Side-chain substitutions in a minibinder against a VapC family toxin

A proline lodged within a helix is the most distinctive residue of the site examined here, where it shares the surface with phenylalanines, arginines and a loop bearing an aspartate. The target is a VapC family toxin of a type II toxin-antitoxin system from an unclassified Devosia, and the binder is a helical protein of 69 residues. All structures and binding effects described here come from computation, not from measurement.

Target sequence: MARFLLDTNAVSEFRRRDSMDSNFVAWARSVSATDFAISVLTRFELEARFARLNRRDPEQAARVRHWIDTFVTPTFADATFPITEAIALRCAPMHVPDKRPVIDSLIAATALEHRLIVVTRNEADFSGLGVDLLNPWLA

Starting binder sequence: MSEEQASLQFLVLKQKLLGYVERIRRNGPDPRLRRGIATIHRVLKQIHRDFPDNEEIRRYYERAEEALR

In the starting model, the binder's first helix runs from the target's Phe14 and Met20, past Arg29, Ala33 and Phe71, to Thr75 and Asp78. Its second helix lies against the target's Thr70 and the helical proline, Pro74. Each variant makes one substitution in the baseline, meaning the best binder so far, and is judged against it.

(1) Putting isoleucine in place of Tyr20, in the binder's first helix, should make binding much weaker. The tyrosine hydrogen-bonds to the target backbone at Pro74, Thr75 and Ala77 and rests against Pro74 and Asp78. Isoleucine, shorter and without a hydroxyl, keeps only the contact with Asp78. Some new packing appears elsewhere along the helix, but it apparently cannot replace a ring that reaches the target backbone with a polar tip.

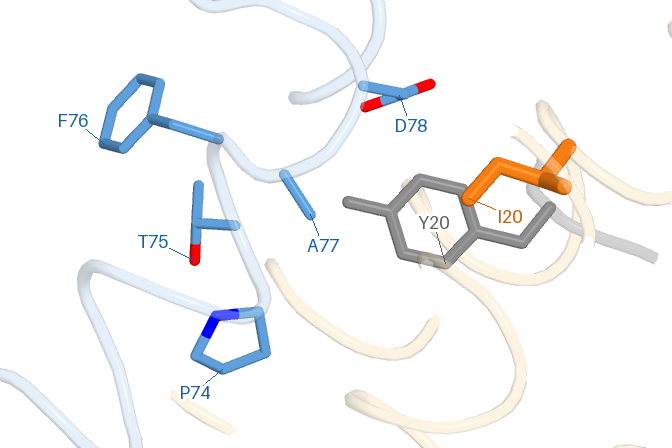
Isoleucine in place of binder Tyr20 beside target Pro74 to Asp78, with the old side chain gray, the new one orange and target residues blue. Dashes in these pictures mark polar contacts in a single prediction; the text follows the consensus of the predictions, so the two can differ.

(2) Were the binder to take aspartate in place of Glu4, the expected result would be essentially no change in binding. Neither side chain makes steady contact with the target from this position near the start of the first helix, and the charge is conserved. Glu4 stays.

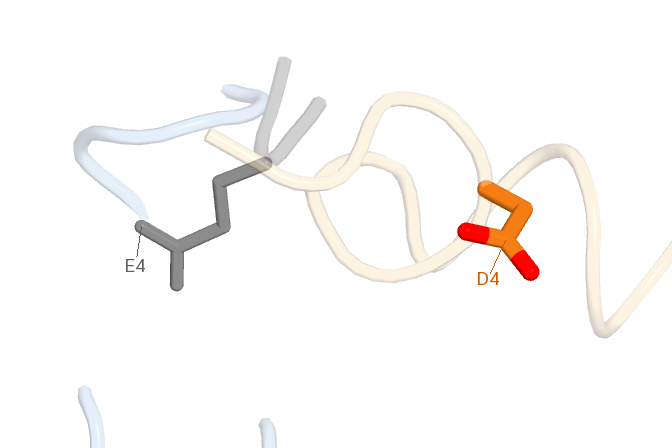
Aspartate in place of binder Glu4, with the old binder overlaid on the new pose and no target residue near enough to show.

(3) For tryptophan in place of the binder's Lys16, the prediction is a severe impairment. The lysine lies along the target's Ala33 and Thr75, hydrogen-bonds to the Thr75 backbone and forms a salt bridge with Asp78. Tryptophan keeps the packing, extends it to Thr34 and Ala79, and bonds to the backbone of both Ala33 and Thr75, but it has no charge to offer Asp78. The ion pair seems to be worth more than the added surface.

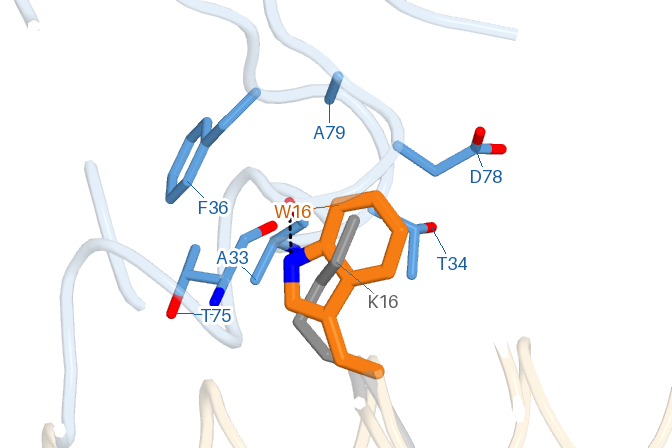
Tryptophan in place of binder Lys16 among target Ala33, Thr34, Thr75, Asp78 and Ala79.

(4) Introducing isoleucine in place of the binder's Val12 should leave binding about the same. Both branched side chains sit against the target's Phe14, Ala33 and Phe71. This nonpolar patch appears to accept an extra carbon without rewarding it, and the baseline keeps valine.

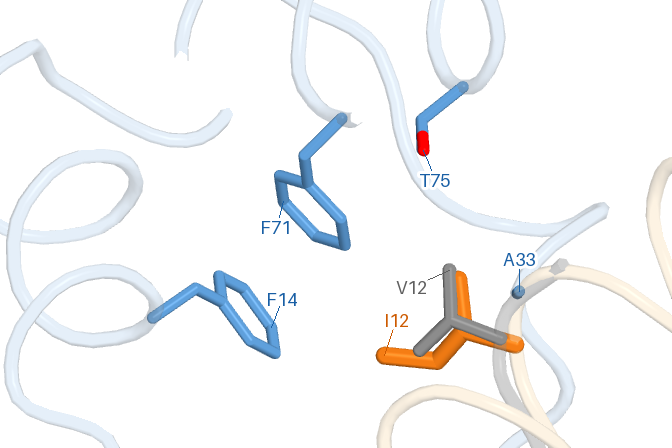
Isoleucine in place of binder Val12 beside target Phe14, Ala33, Phe71 and Thr75.

(5) Were tyrosine to stand in place of the binder's Leu8, the modelled result would be a loss of binding strength. Leucine touches the target's Phe14 and Met20, whereas the ring keeps Phe14 but exchanges Met20 for Ala28 and Arg29. The binder's Ser2 and Gln5 pick up the target's Asp18 and Arg17, yet these gains do not make up for what is probably a poorer fit at position 8.

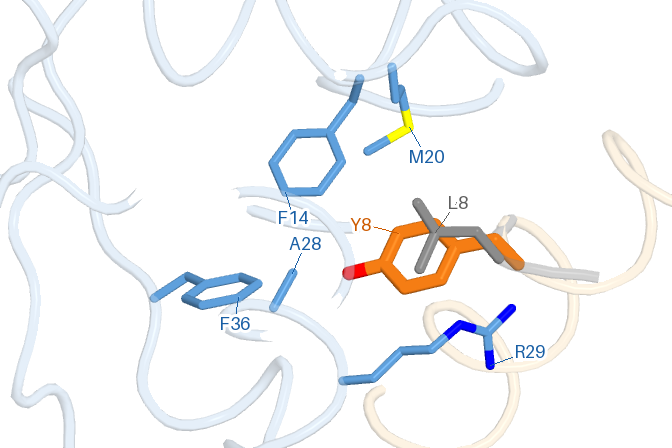
Tyrosine in place of binder Leu8 among target Phe14, Met20, Ala28, Arg29 and Phe36.

(6) Glutamate in place of Thr39, in the binder's second helix, is a probable impairment. Both residues lie against the target's Pro74, so no contact at this position is lost. One plausible cost is that a carboxylate gives up some water beside a proline ring that cannot pair with it.

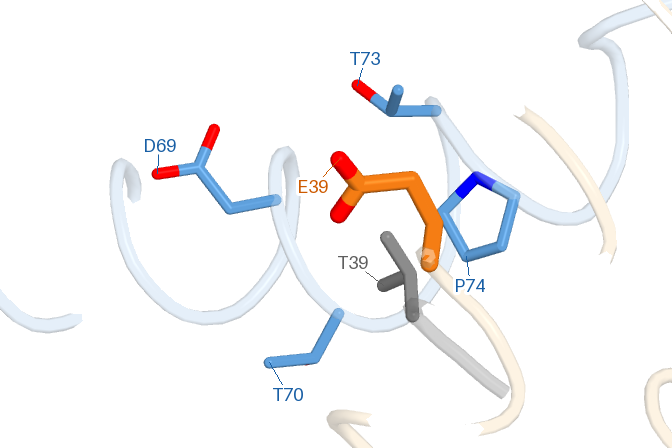
Glutamate in place of binder Thr39 near target Asp69, Thr70, Thr73 and Pro74.

(7) Placing alanine where the binder has Arg23 should make little difference to binding. The arginine leans on the target's Asp78 and forms a salt bridge with it, while alanine makes no steady contact. This bridge thus looks dispensable, perhaps because the binder's Lys16 already pairs with the same aspartate. The baseline is still the starting design.

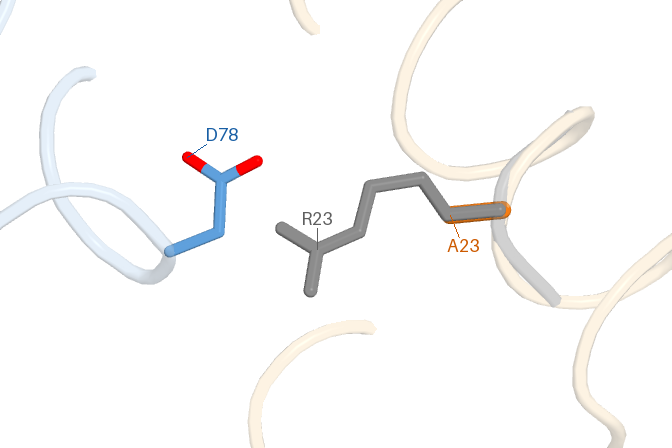
Alanine in place of binder Arg23 opposite target Asp78.

(8) Were the binder to take methionine in place of Gly36, the predicted result would be an improvement in binding. The glycine, in the second helix, only grazes the target's Pro74, whereas methionine reaches across Thr73, Pro74 and Ala77. It probably fills space left empty at the interface, and it also favors a helix more than glycine does. The binder's Arg23 stops packing against Asp78, but the variant becomes the new baseline.

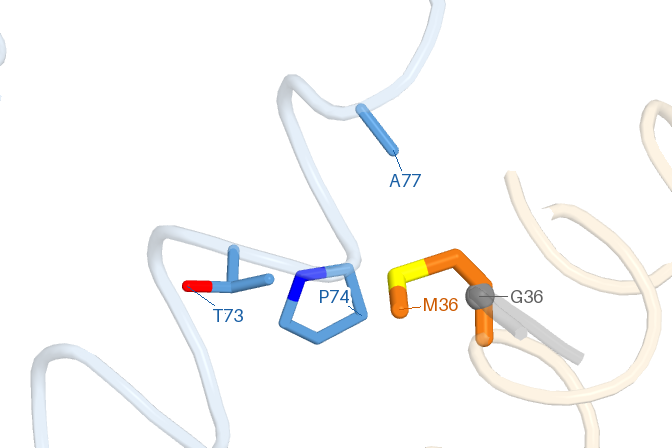
Methionine in place of binder Gly36 against target Thr73, Pro74 and Ala77.

(9) Glutamate in place of the binder's Arg49 is probably neutral for binding. Neither residue holds a steady contact with the target from this point in the second helix, which may be why even a reversal of charge passes unnoticed. Arg49 is retained.

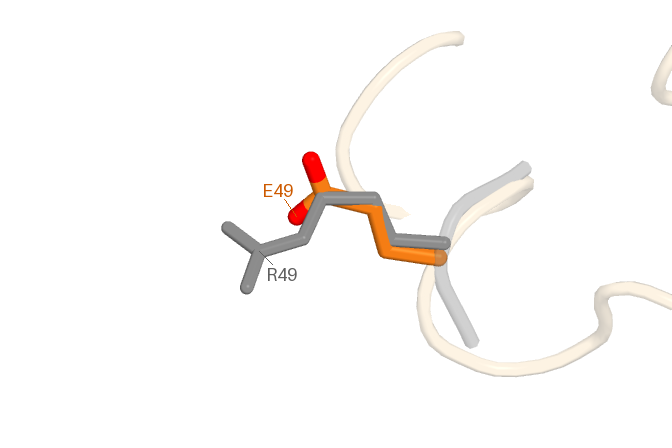
Glutamate in place of binder Arg49, with no target residue near enough to show.

(10) Putting glutamine in place of Arg63, in the binder's third helix, should make binding tighter. Neither side chain steadily touches the target, so any effect is presumably indirect. The binder's Glu56 gains a salt bridge with the target's Arg29, its Val12 settles against Phe14, and its Tyr20 trades a hydrogen bond to the Pro74 backbone for one to Asp78. Meanwhile the binder's Arg32 and Met36 let go of the target's Ala77 and Thr73, respectively. The contacts do not single out a cause. Gln63 joins Met36 in the baseline.

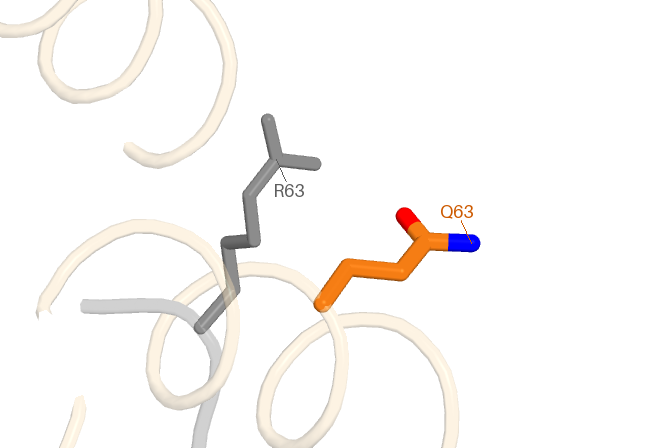
Glutamine in place of binder Arg63, with the old binder overlaid on the new pose and no target residue near enough to show.

(11) Were isoleucine to stand in place of the binder's Leu8, the computed result would be a large loss of binding strength. Leucine now touches the target's Phe14, Met20 and Ala28, and its isomer keeps only Met20. Further along, the binder's Leu13 leaves Pro74, and Tyr20 shifts from Asp78 back to the Pro74 backbone. Branching next to the main chain probably denies isoleucine the necessary reach. Of the residues tried here, only leucine spans both Phe14 and Met20.

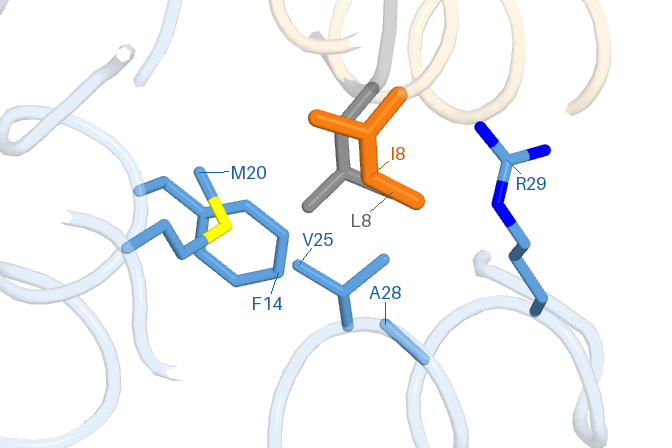
Isoleucine in place of binder Leu8 among target Phe14, Met20, Val25, Ala28 and Arg29.

(12) For tyrosine in place of the binder's Leu13, a severe impairment is predicted. The leucine sits against the target's Phe71 and Pro74. Tyrosine keeps Phe71 but turns from Pro74 to Thr70, hydrogen-bonding to its backbone. The binder's Gln9 loses both its bond to the Phe14 backbone and its contact with Phe71, and Glu4 leaves Met20. Despite new contacts with the target's Arg17 and Asp18, the larger ring seems to unseat the first helix.

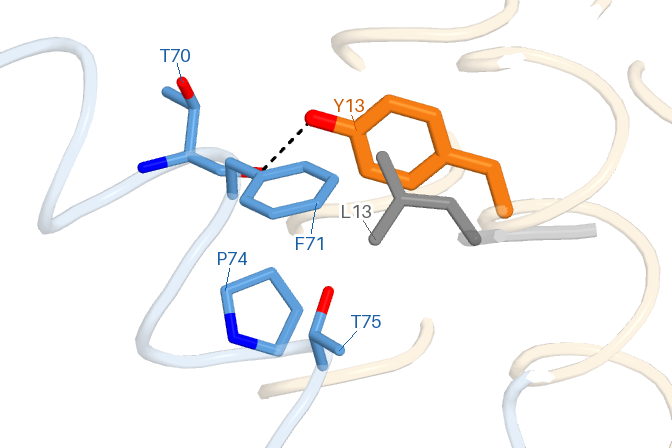
Tyrosine in place of binder Leu13 beside target Thr70, Phe71, Pro74 and Thr75.

(13) Introducing methionine in place of the binder's Leu13 should make binding weaker. Methionine preserves the packing with the target's Phe71 and Pro74, and other binder residues gain contacts around Pro74. However, the binder's Gln9 and Glu4 lose the same contacts as they do with tyrosine. This shared loss suggests that leucine's compact shape helps position the preceding turns of the helix.

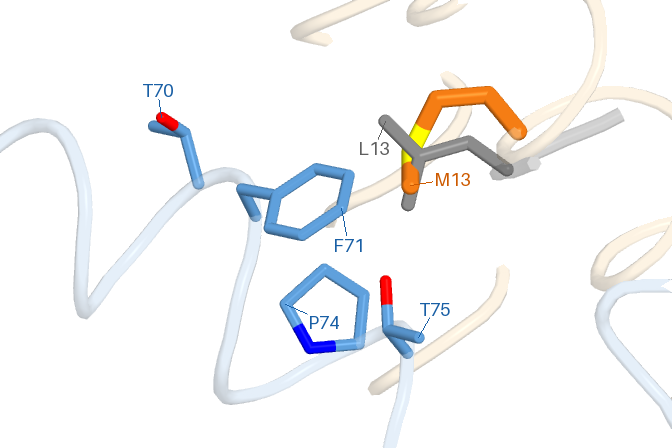
Methionine in place of binder Leu13 beside target Thr70, Phe71, Pro74 and Thr75.

(14) Were the binder to take threonine in place of Ser7, no real change in binding would be expected. Both small hydroxyl-bearing residues merely brush the target's Arg29, and the added methyl group finds no new partner. Serine remains.

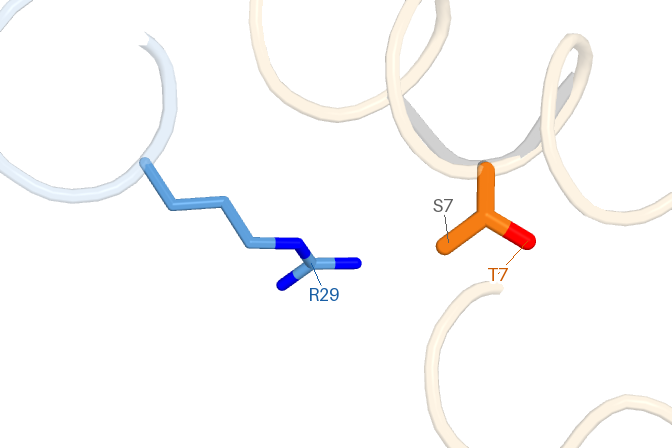
Threonine in place of binder Ser7 near target Arg29.

(15) Isoleucine in place of Val43, in the binder's second helix, is a probable improvement. Valine touches only the target's Thr70, while the longer isoleucine keeps that contact and reaches Pro74. The proline ring is a natural partner for a nonpolar side chain, and covering more of it is the likely source of the gain. Ile43 is carried into the baseline.

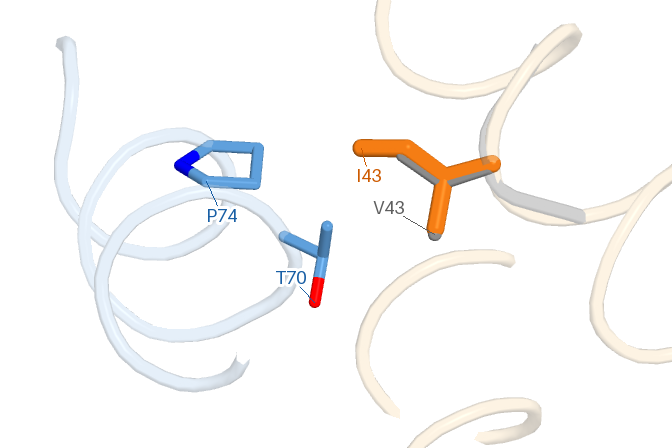
Isoleucine in place of binder Val43 against target Thr70 and Pro74.

(16) Putting phenylalanine in place of the binder's Lys16 should make binding far weaker. The lysine's contacts with the target's Ala33, Thr75 and Asp78 all vanish, and the binder adopts a different pose, with the ring against Pro136 and Ala139 at the target's C-terminus. Together with the tryptophan variant, this suggests that aromatic bulk cannot stand in for a flexible, positively charged chain here.

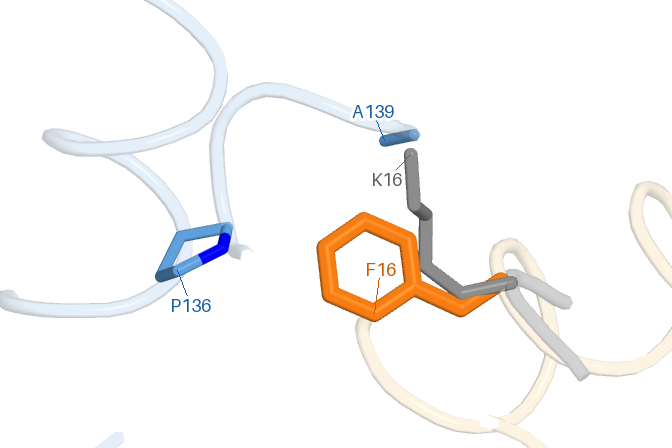
Phenylalanine in place of binder Lys16 beside target Pro136 and Ala139, with the old binder overlaid on the new pose.

(17) Were glutamate to stand in place of the binder's Leu11, the predicted result would be a decline in binding. Leucine lies against the target's Arg29, and glutamate replaces this packing with a salt bridge. Arginine has a hydrocarbon stem as well as a charged tip, and covering the stem may be worth more than an ion pair, particularly as the baseline already offers Glu56 to the same arginine.

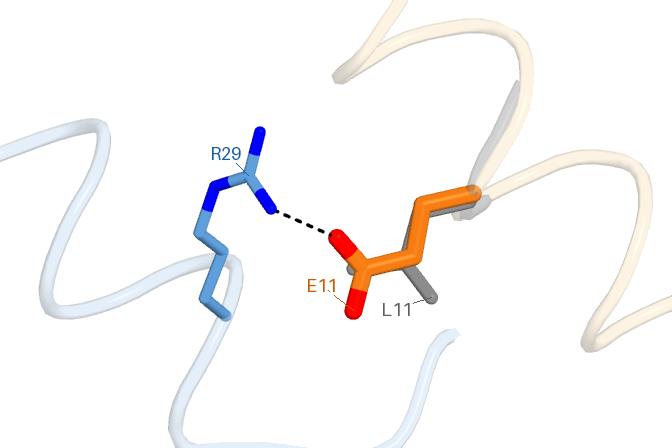
Glutamate in place of binder Leu11 beside target Arg29.

(18) Leucine in place of the binder's Met36 probably has no net effect on binding. In the present baseline the methionine only skims the target's Asp78, while leucine rests against Ala77. Either nonpolar, helix-favoring residue seems adequate, which suggests that the advantage over glycine does not depend on a particular contact. Methionine is kept.

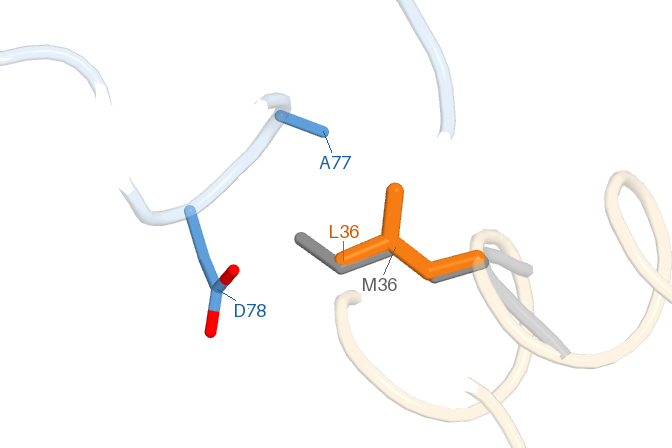
Leucine in place of binder Met36 near target Ala77 and Asp78.

(19) Introducing leucine in place of Glu65, in the binder's third helix, should leave binding much as it is. Neither residue makes steady contact with the target, so the new nonpolar surface has nothing on the target to cover. The baseline is unchanged.

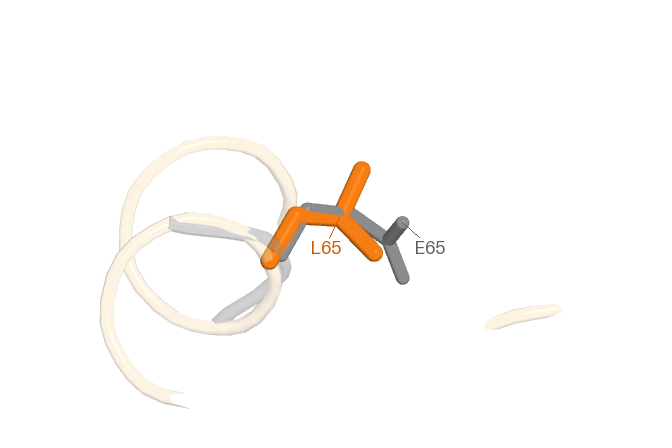
Leucine in place of binder Glu65, with no target residue near enough to show.

The best design overall carries methionine in place of Gly36, glutamine in place of Arg63 and isoleucine in place of Val43. It is predicted to bind far better than the starting design, and its interface is modelled with confidence.

Final binder sequence: MSEEQASLQFLVLKQKLLGYVERIRRNGPDPRLRRMIATIHRILKQIHRDFPDNEEIRRYYEQAEEALR

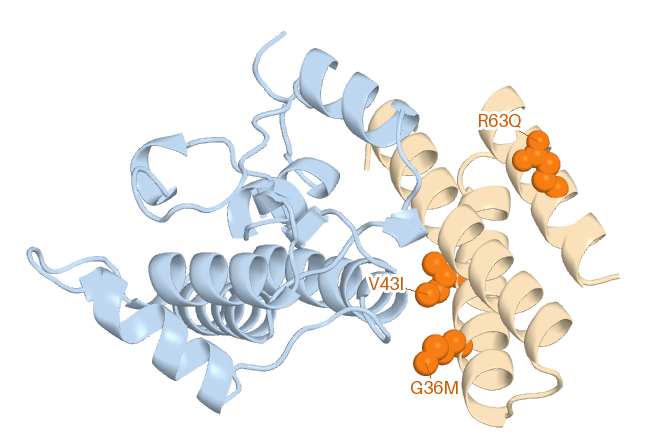
The whole final complex, with the target pale blue, the binder pale orange and the side chains that differ from the start as orange spheres.

The predictions favor a binder whose first helix presents closely fitted aliphatic side chains: leucine at position 8 against the target's Phe14 and Met20, leucine at 11 along Arg29, valine or isoleucine at 12 among Phe14, Ala33 and Phe71, and leucine at 13 against Phe71 and Pro74. Further along, they favor lysine at 16 and tyrosine at 20, which engage the target's Asp78 and the nearby backbone. In the second helix they favor isoleucine at 43, covering the target's Thr70 and Pro74, and methionine or leucine over glycine at 36. Glutamine is preferred to arginine at 63, although it makes no steady contact.

The same predictions argue against aromatic residues at binder positions 8, 13 and 16, isoleucine at 8 or 20, methionine at 13, and glutamate at 11 or 39. Positions 4, 7, 23, 49 and 65 tolerate the substitutions tried. On this target, a new salt bridge or a larger contact surface is not in itself a predicted gain, and the models prefer added nonpolar packing around Pro74 that leaves the first helix seated as it is.